Nanobody substitutions against dynein axonemal assembly factor 10

A tryptophan, with its broad, flat ring, is the most distinctive residue of this site on dynein axonemal assembly factor 10 (dnaaf10) from Dictyostelium discoideum. The site's strands and loops also hold other aromatic rings, basic side chains and small polar residues. All structures and binding outcomes here are computed predictions, and none has been measured.

Target: MSALGESNNKQNGKEILHNYVTKKLTSQPYSCQWIPTSCSVVTVGKKTSGGISKGDIKIHQLEFDDTSGDPKLNLVYENEFTNPFRCLSFFKQANQLQQQDNRKFITGDFNGQISEWDSDICDIPIWGVKGAHQGSISAIDAYADNLVVCGGKDGTIKVYDTRIKPNSANDNNGNNSSPISTFEQTNKSNCWSICTNDNNIIAGFENGDLNIYNLKTNSIQSTTKLNGGICSIDSNDRSNILNQFLITTNKSFISIASFNNNNNNNIEFKDYDINKEPNQTIWSGIYSPWNKKDNENIFTIAQGDGSVSMYRDDCKLIDKVLVSDLPILSLDYSKDRKGLLCCISLKKQLSILISPC

Starting nanobody: EVQLVESGGGLVQAGGSLRLFCAASGFTFSSDSMAWLRQAPGKRREWVALISEGGDTDYADSVKDRFTISRDNAKNTVSLQMNSLKPEDTAIYFCATREEEIYPESRYIFDYWGQGTQVTVSS

Structure prediction before any mutation:
């Protein structure tokens, strides 16, 4: 069996977007990402047993049958924790395709706690903050070796540096680290999505607000409002996240945006209707790290109808596959195997997809 | 342990009415919403109506103005009044609930389901 970037599953000499392998899980995953420098996927979510809900972390390794070459997903780690997890993020890098040794990830839970984990040893978090937010954490994104940005139900955006040692004297409630920055909103809309690097934060909210923060000046740089709740944000370039970024919404459309530095800090938006039916949720959208040629930005979206679709950045459809009959909540491109994606559904499924790009 | 038991289904002529009931027990787990969903033969399960713990309601477009969801927190019951029934409303109707909200969308996210009750609307 060849490397996954050189897939042997070709139809008429061309790859098509298709479901490569699906595994039913014993828990409901809410987020998934590939472990850097691996063929393994982390899922985080909720496991309910005996009427009690706990958080869980699972790691699956993509393997192949020695005889048939058929793919399979082997569960190689699982553990349970007190609070269900909503979101996770590995630390993103400016060059996403460069091999990296940092295999740590951050989780956000429904009780406002963030935690950092070593994916090689997930038994105990290596860093964390209890009460980072009041209420659930719906969005988290991590960058480089130490930068964590989170947002949630309380409408705040908080920035942490994982290198800062816990301060045991912060308060009597056992908070063990203070944020290096906090951004608050007067309307307290729930923060649903975040994309960050070391210069900027892009945050999206339930009420359609889109805010850009400047981390160097510790201030808001831009605000605008879209006609739908902002479900996810991803950038085509982690070294400059304002170059082009993809916004998915819960109103059947996406927006592709860029910041024009010479136009009084205005964001230029192009909206595209994805669905004929109104009020359809596009849960997640991400750019491919692999197609970085001039004028070729390719992205993939995960939808509430259970489909995954690939587009060029002029929103021309490349290919579409139906993965589940329930919503696809999260997806991620491998940075180690070209054309390989993972995604998870509300049907307790982890799927690996193969894509043409 | 959460248990949901539906009742009130049956055969009715087009234009008629039915009232479905869902009795909940073991409802000691946090839930902020109760819902009715339905599944017609050969079709995907679809959301019909939602009622929050505070009484706010929402309806699928196909049933809006014909169906009314209500809840009685003292009796731990949820009901669905179905008026002006059409043959297209023929389905198994399920009661469901969830432990927590999952943003951006939770209308289809439920942790506990009943066994369902059949509603058949003859033409």
């Amino acid at each position: 069996m060849s490397a996954l970037g050189e897939s042997n599953n070709k139809q008429n000499g061309k790859e098509i977007l298709h479901n490569y392998v699906t595994k039913k899980l014993t828990s409901q995953p809410y987020s998934c990402q590939w472990i850097p420098t691996s063929c393994s996927v982390v899922t985080v979510g909720k496991k309910t047993s005996g009427g009690i809900s706990k958080g869980d972390i699972k790691i699956h390794q993509l393997e192949f049958d020695d005889t048939s070459g058929d793919p399979k997903l082997n569960l190689v780690y699982e553990n349970e924790f007190t609070n269900p997890f909503r979101c996770l993020s590995f630390f993103k890098q400016a060059n996403q395709l460069q091999q990296q040794d940092n295999r740590k990830f951050i989780t956000g839970d429904f009780n406002g706690q963030i935690s950092e984990w070593d994916s090689d040893i997930c038994d105990i978090p290596i860093w964390g903050v209890k009460g980072a937010h009041q209420g659930s954490i719906s969005a988290i994104d991590a960058y480089a070796d130490n930068l964590v940005v989170c947002g949630g139900k309380d409408g705040t955006i908080k920035v942490y540096d994982t290198r800062i040692k816990p301060n045991s004297a912060n308060d009597n409630n056992g908070n063990n680290s203070s944020p290096i920055s906090t951004f608050e909103q007067t309307n307290k809309s729930n923060c649903w999505s975040i994309c960050t690097n070391d210069n900027n934060i892009i945050a999206g909210f339930e009420n359609g607000d889109l805010n850009i923060y400047n981390l160097k000046t510790n201030s808001i740089q831009s605000t605008t409002k879209l006609n739908g709740g902002i479900c996810s944000i991803d950038s085509n370039d982690r070294s400059n996240i304002l170059n082009q970024f993809l916004i998915t919404t819960n109103k059947s459309f996406i927006s592709i945006a860029s910041f024009n530095n010479n136009n009084n800090n205005n964001i230029e938006f192009k909206d595209y209707d994805i669905n004929k039916e109104p009020n359809q949720t596009i849960w997640s959208g991400i750019y491919s790290p692999w197609n970085k040629k001039d004028n070729e930005n390719i992205f993939t979206i995960a939808q509430g109808d259970g489909s995954v679709s690939m587009y060029r950045d002029d929103c021309k459809l490349i290919d579409k596959v139906l993965v589940s009959d329930l919503p696809i909540l999260s997806l991620d491109y491998s940075k180690d195997r070209k054309g390989l994606l993972c995604c998870i559904s509300l049907k307790k499924q982890l799927s690996i997809l193969i894509s043409p790009c | 342990e959460v248990q949901l038991v539906e009742s009130g289904g049956g055969l009715v002529q087009a234009g008629g009415s039915l009232r479905l009931f869902c009795a909940a027990s073991g409802f000691t787990f946090s839930s902020d919403s109760m819902a009715w969903l339905r599944q017609a033969p050969g079709k995907r399960r679809e959301w019909v109506a939602l009622i929050s713990e505070g009484g706010d309601t929402d309806y699928a477009d196909s049933v809006k103005d014909r169906f009314t969801i209500s809840r009685d927190n003292a009796k731990n019951t949820v009901s669905l009044q179905m008026n002006s029934l059409k043959p297209e409303d023929t389905a198994i109707y399920f009661c469901a609930t969830r432990e927590e909200e999952i943003y951006p969308e939770s209308r289809y996210i439920f942790d506990y389901w009943g066994q369902g009750t059949q509603v058949t609307v003859s033409s």

That tryptophan is the target's W283. Numbering is sequential along each chain and follows no antibody scheme. Every substitution is in the nanobody, whose binding loops are called CDRs.

Q: E105 sits in CDR3, with unknown contacts because the starting design cannot be placed reliably on the target. Is the E105→T mutant a poorer binder?

A: Yes, it is predicted to be poorer, and the start is kept. Threonine is shorter, branched and uncharged, but this mutant is not reliably placed either, so no contact explains the result.

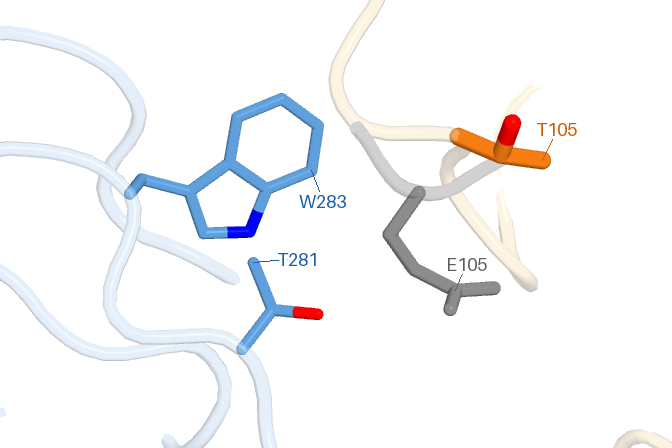
E105→T near target T281 and W283, with the old side chain gray, the new one orange and target residues blue. Dashes in these pictures mark polar contacts in a single prediction; the text goes by what most predictions agree on, which may be fewer bonds.

Q: E100, also in CDR3, likewise has no known partner. Does E100→Y make the starting design a weaker binder?

A: No, predicted binding is about the same. Trading an acid for an aromatic ring leaves the pose uncertain, and the start stays.

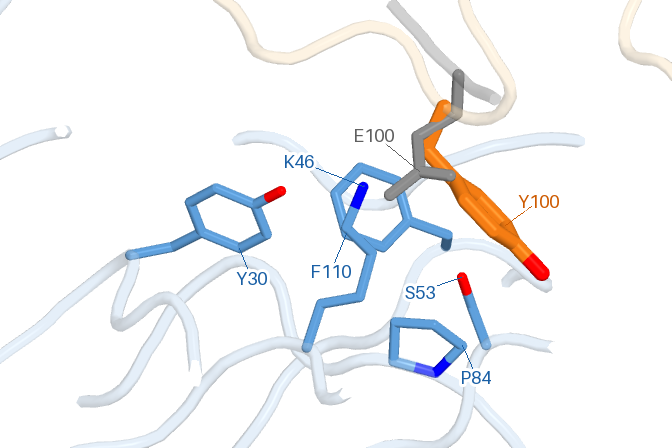
E100→Y near target K46, P84 and F110.

Q: E105→D shortens the unplaced glutamate by one carbon and keeps its charge. Does it leave binding unchanged?

A: No, predicted binding goes up, and this becomes the best design so far. The nanobody now has a defined pose, in which D105 hydrogen-bonds to target T281 and rests against T281 and W283. The shorter reach probably positions the acid for that bond.

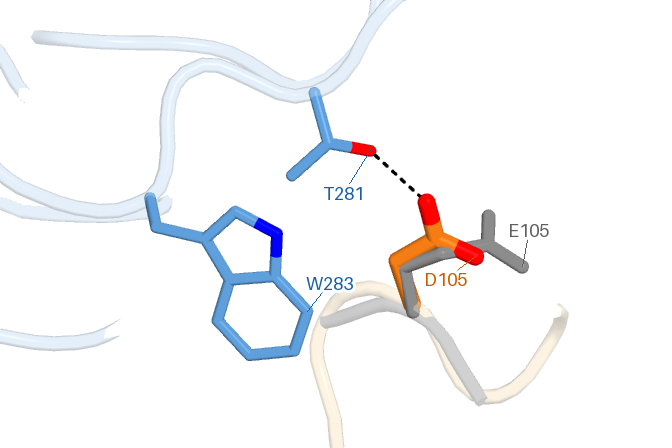
E105→D near target T281 and W283.

Q: D105→N replaces the acid beside target T281 and W283 with a neutral amide. Does this favour or disfavour binding?

A: It strongly disfavours predicted binding, and the pose becomes uncertain. The shapes are nearly alike, so losing the charge or turning a hydrogen-bond acceptor into a donor may be responsible. D105 stays.

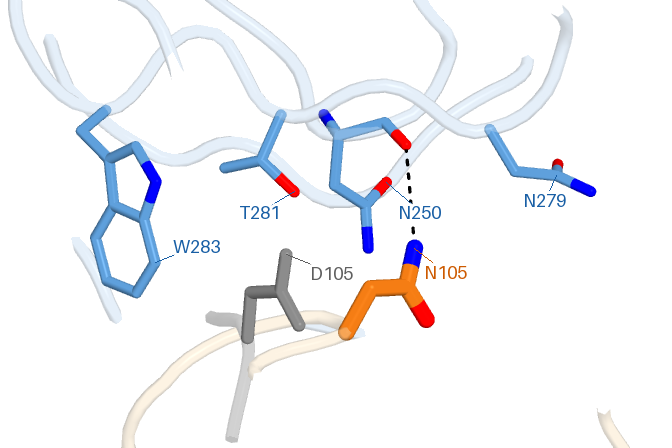
D105→N near target N279, T281 and W283.

Q: In CDR3, I102 lies against target Y30, R86, F110 and W283, while R107 hydrogen-bonds to the backbone of target N279. True or false: I102→E + R107→N binds about as well as the best design so far?

A: False, it is predicted to bind far worse, has no dependable pose and is dropped. Burying a charge among aromatic rings could be costly, and asparagine may not reach the backbone, but the two effects cannot be separated.

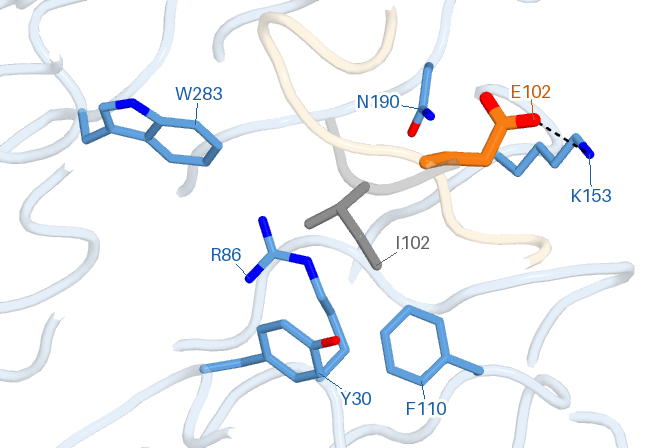
I102→E near target Y30, R86, F110 and W283.

Q: E100 forms a salt bridge with target K46 and touches F110. I109, further along CDR3, meets target W283 and L346. Is E100→W + I109→W a poorer binder?

A: Yes, it is modelled as poorer and is not kept. Its placement is unresolved. The bulky rings may crowd the interface, or the salt bridge may be missed, and neither substitution can be blamed alone.

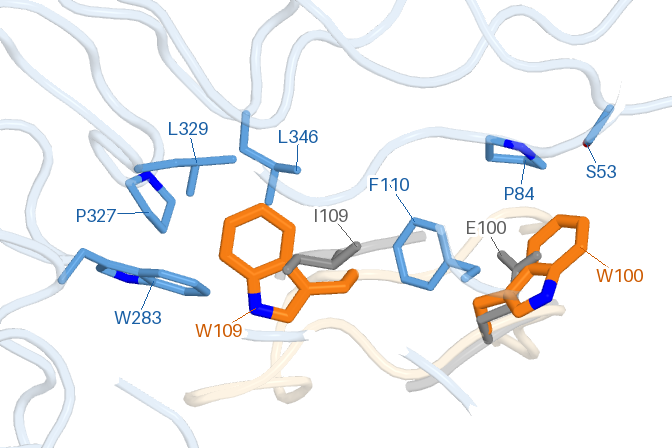
E100→W + I109→W near target P84, F110, W283 and L346.

Q: P104 in CDR3 nestles against target W192, C231 and W283. Does P104→A make a weaker binder?

A: Yes, far weaker in the prediction, with no settled pose. Proline probably both fills the space by the tryptophans and stiffens the loop, which alanine's methyl group cannot match. P104 stays.

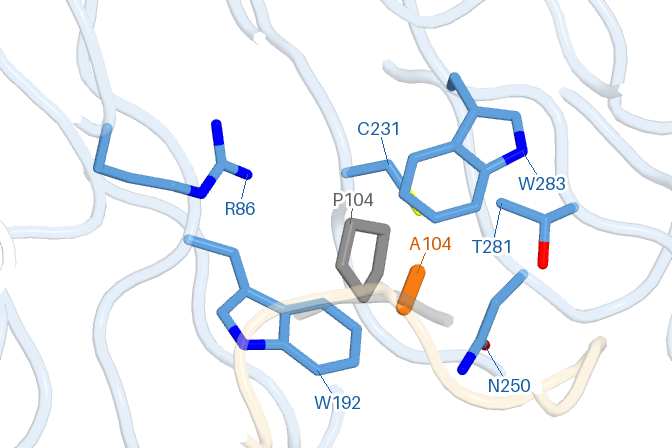
P104→A near target W192, C231 and W283.

Q: E100 contacts target K46 and F110, and I102 contacts target Y30, R86, F110 and W283. Does E100→Y + I102→V leave binding unchanged?

A: No, computed binding goes up, and both substitutions are carried forward. Y100 gives up the salt bridge and lies against target K46, P84 and F110. V102 keeps isoleucine's partners, and the nanobody's Y103 gains contact with target N190.

A ring plausibly suits a surface of proline and phenylalanine. However, E100→Y alone made no clear difference in the starting design, so the credit belongs to the pair.

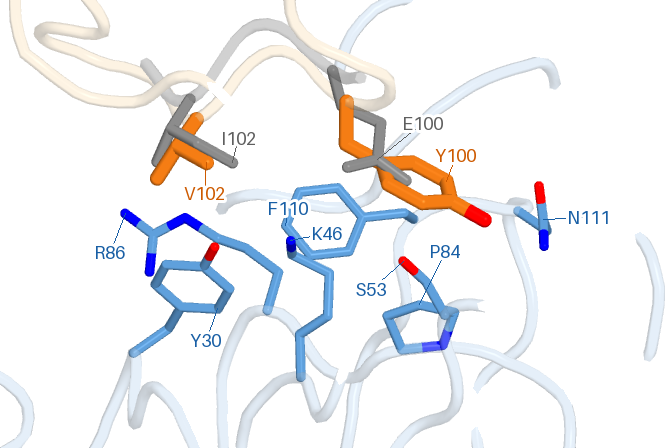
E100→Y + I102→V near target Y30, K46, P84, R86 and F110.

Q: Y100 now covers target K46, P84 and F110, while Y112 at the end of CDR3 only grazes target G51. Does Y100→E + Y112→W favour or disfavour binding?

A: It heavily disfavours modelled binding, leaves no reliable pose and is set aside. Losing the tyrosine's packing may contribute, but an earlier design held a pose with E100, so the larger ring at 112 may also matter.

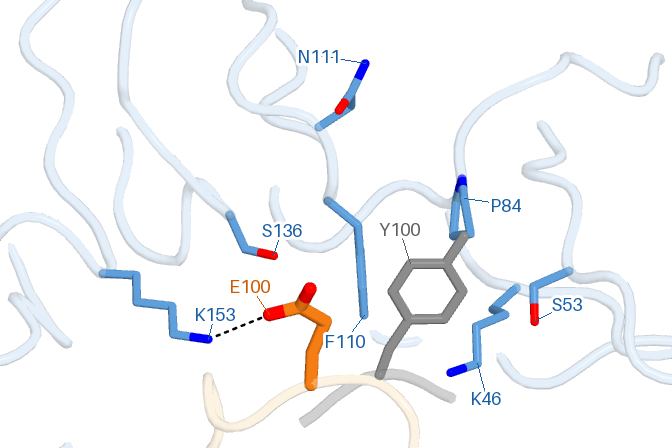
Y100→E near target K46, P84 and F110.

Q: Y103 in CDR3 touches target N190 and W192, and its backbone hydrogen-bonds to target R86. True or false: Y103→L binds about as well as the best design so far?

A: False, it is expected to bind worse, so Y103 stays. Leucine keeps the backbone bond and the W192 contact but loses N190, while the nanobody's I109 gains contact with target W283. The longer, flatter tyrosine seems to span this patch better.

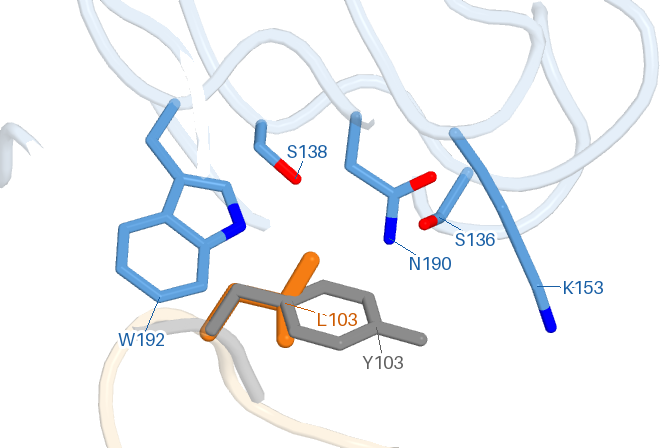
Y103→L near target N190 and W192.

Q: Y100→G removes the side chain lying against target K46, P84 and F110. Is this mutant a poorer binder?

A: Yes, far poorer by prediction, and Y100 is retained. Glycine makes no lasting contact, and V102 loses target W283. New contacts appear from the nanobody's T28 to target G51 and from its R44 to target E277 and Q280. This suggests that the nanobody shifts when the ring is gone and the loop is more flexible.

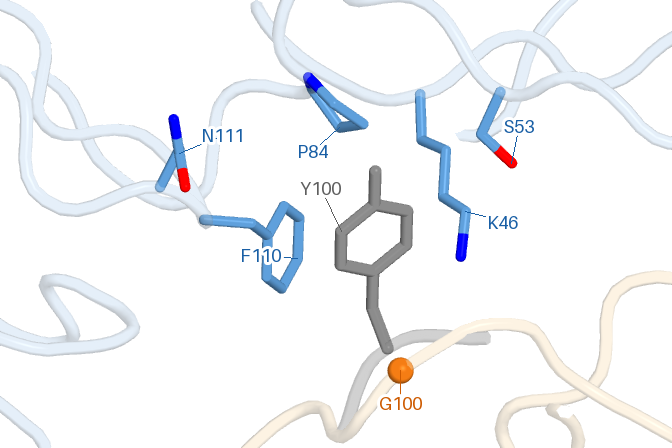
Y100→G near target K46, P84 and F110.

Q: D32 in CDR1 has no consistent contact with the target. Does D32→W make a weaker binder?

A: No, it is predicted to be far stronger and becomes the best design so far. W32 lies against target G51. In CDR3, I109 gains target W283 and D111 touches and hydrogen-bonds to target T48, although Y100 loses target K46. Glycine leaves its backbone accessible to a flat ring, and covering it may help seat CDR3 too.

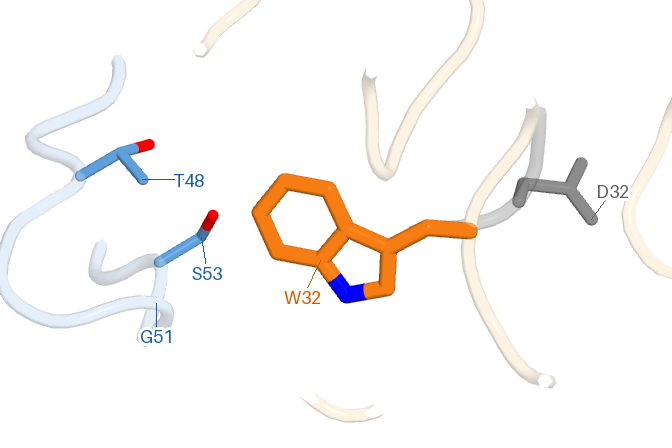
D32→W near target T48, G51 and S53, with the old binder laid onto the new pose.

Q: D105 still hydrogen-bonds to target T281 and rests against T281 and W283. Does D105→S leave binding unchanged?

A: No, predicted binding dips slightly, so D105 stays. Serine keeps the packing but loses the hydrogen bond. Bonds from the nanobody's R107, D111 and Y112 to target N279, T48 and G50, respectively, also disappear.

Neutral serine costs much less than asparagine did in an earlier design, and charged glutamate trailed aspartate. Size and geometry therefore seem to matter alongside any effect of charge.

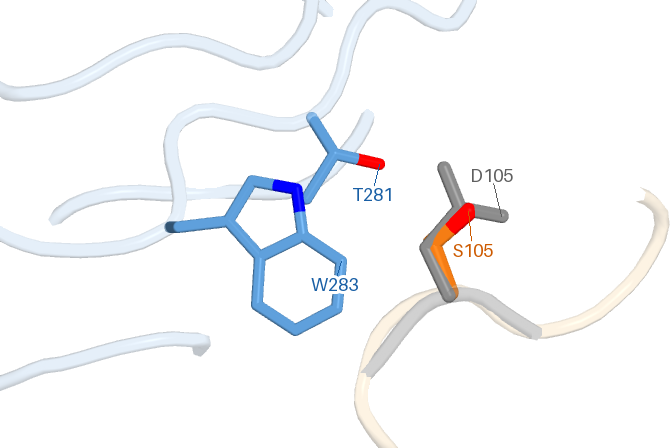
D105→S near target T281 and W283.

Q: G26 in CDR1 just brushes target G50 and G51. Does G26→S favour or disfavour binding?

A: It slightly disfavours computed binding and is not kept. S26 has no stable contact, although the nanobody's V2 and F27 now touch target G50 and G51, and its R44 hydrogen-bonds to the backbone of target D325. These contacts do not explain the small decline.

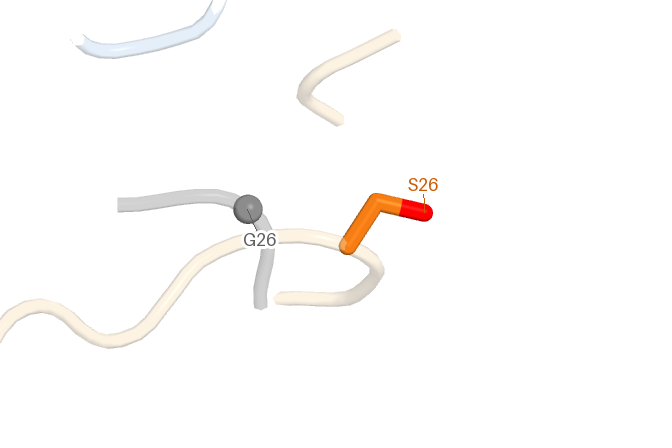
G26→S, with no target residue close enough to be drawn.

The best design overall carries D32→W + E100→Y + I102→V + E105→D. It is predicted to bind far better than the start, with a confidently modelled interface.

Final nanobody: EVQLVESGGGLVQAGGSLRLFCAASGFTFSSWSMAWLRQAPGKRREWVALISEGGDTDYADSVKDRFTISRDNAKNTVSLQMNSLKPEDTAIYFCATREYEVYPDSRYIFDYWGQGTQVTVSS

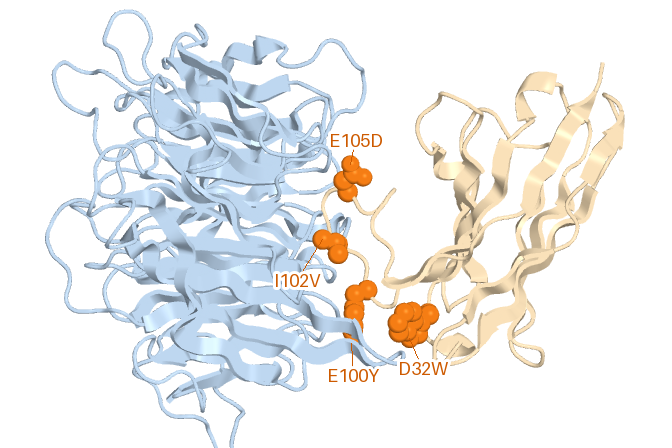
The final complex, with the target pale blue, the nanobody pale orange and side chains that differ from the start as orange spheres.

The predictions favour a CDR3 fitted closely to the target's aromatic residues. That means tyrosine at 100 against target P84 and F110, a compact hydrophobic residue at 102 among target Y30, R86, F110 and W283, tyrosine at 103 across target N190 and W192, and proline at 104 by the two tryptophans. At 105 they favour aspartate, bonded to target T281, with serine a little behind. In CDR1 they favour tryptophan at 32, over target G51.

The modelled interface also pairs the nanobody's E99 with target S53, R107 with target N279, I109 with target W283 and L346, D111 with target K46 and T48, and Y112 with target T48, G50 and G51, though none of these is tested alone.

The predictions argue against glycine at 100, leucine at 103, alanine at 104, asparagine or threonine at 105 and, mildly, serine at 26. They also disfavour an acid at 102, asparagine at 107 and tryptophan at 100, 109 or 112, although that evidence comes only from paired substitutions.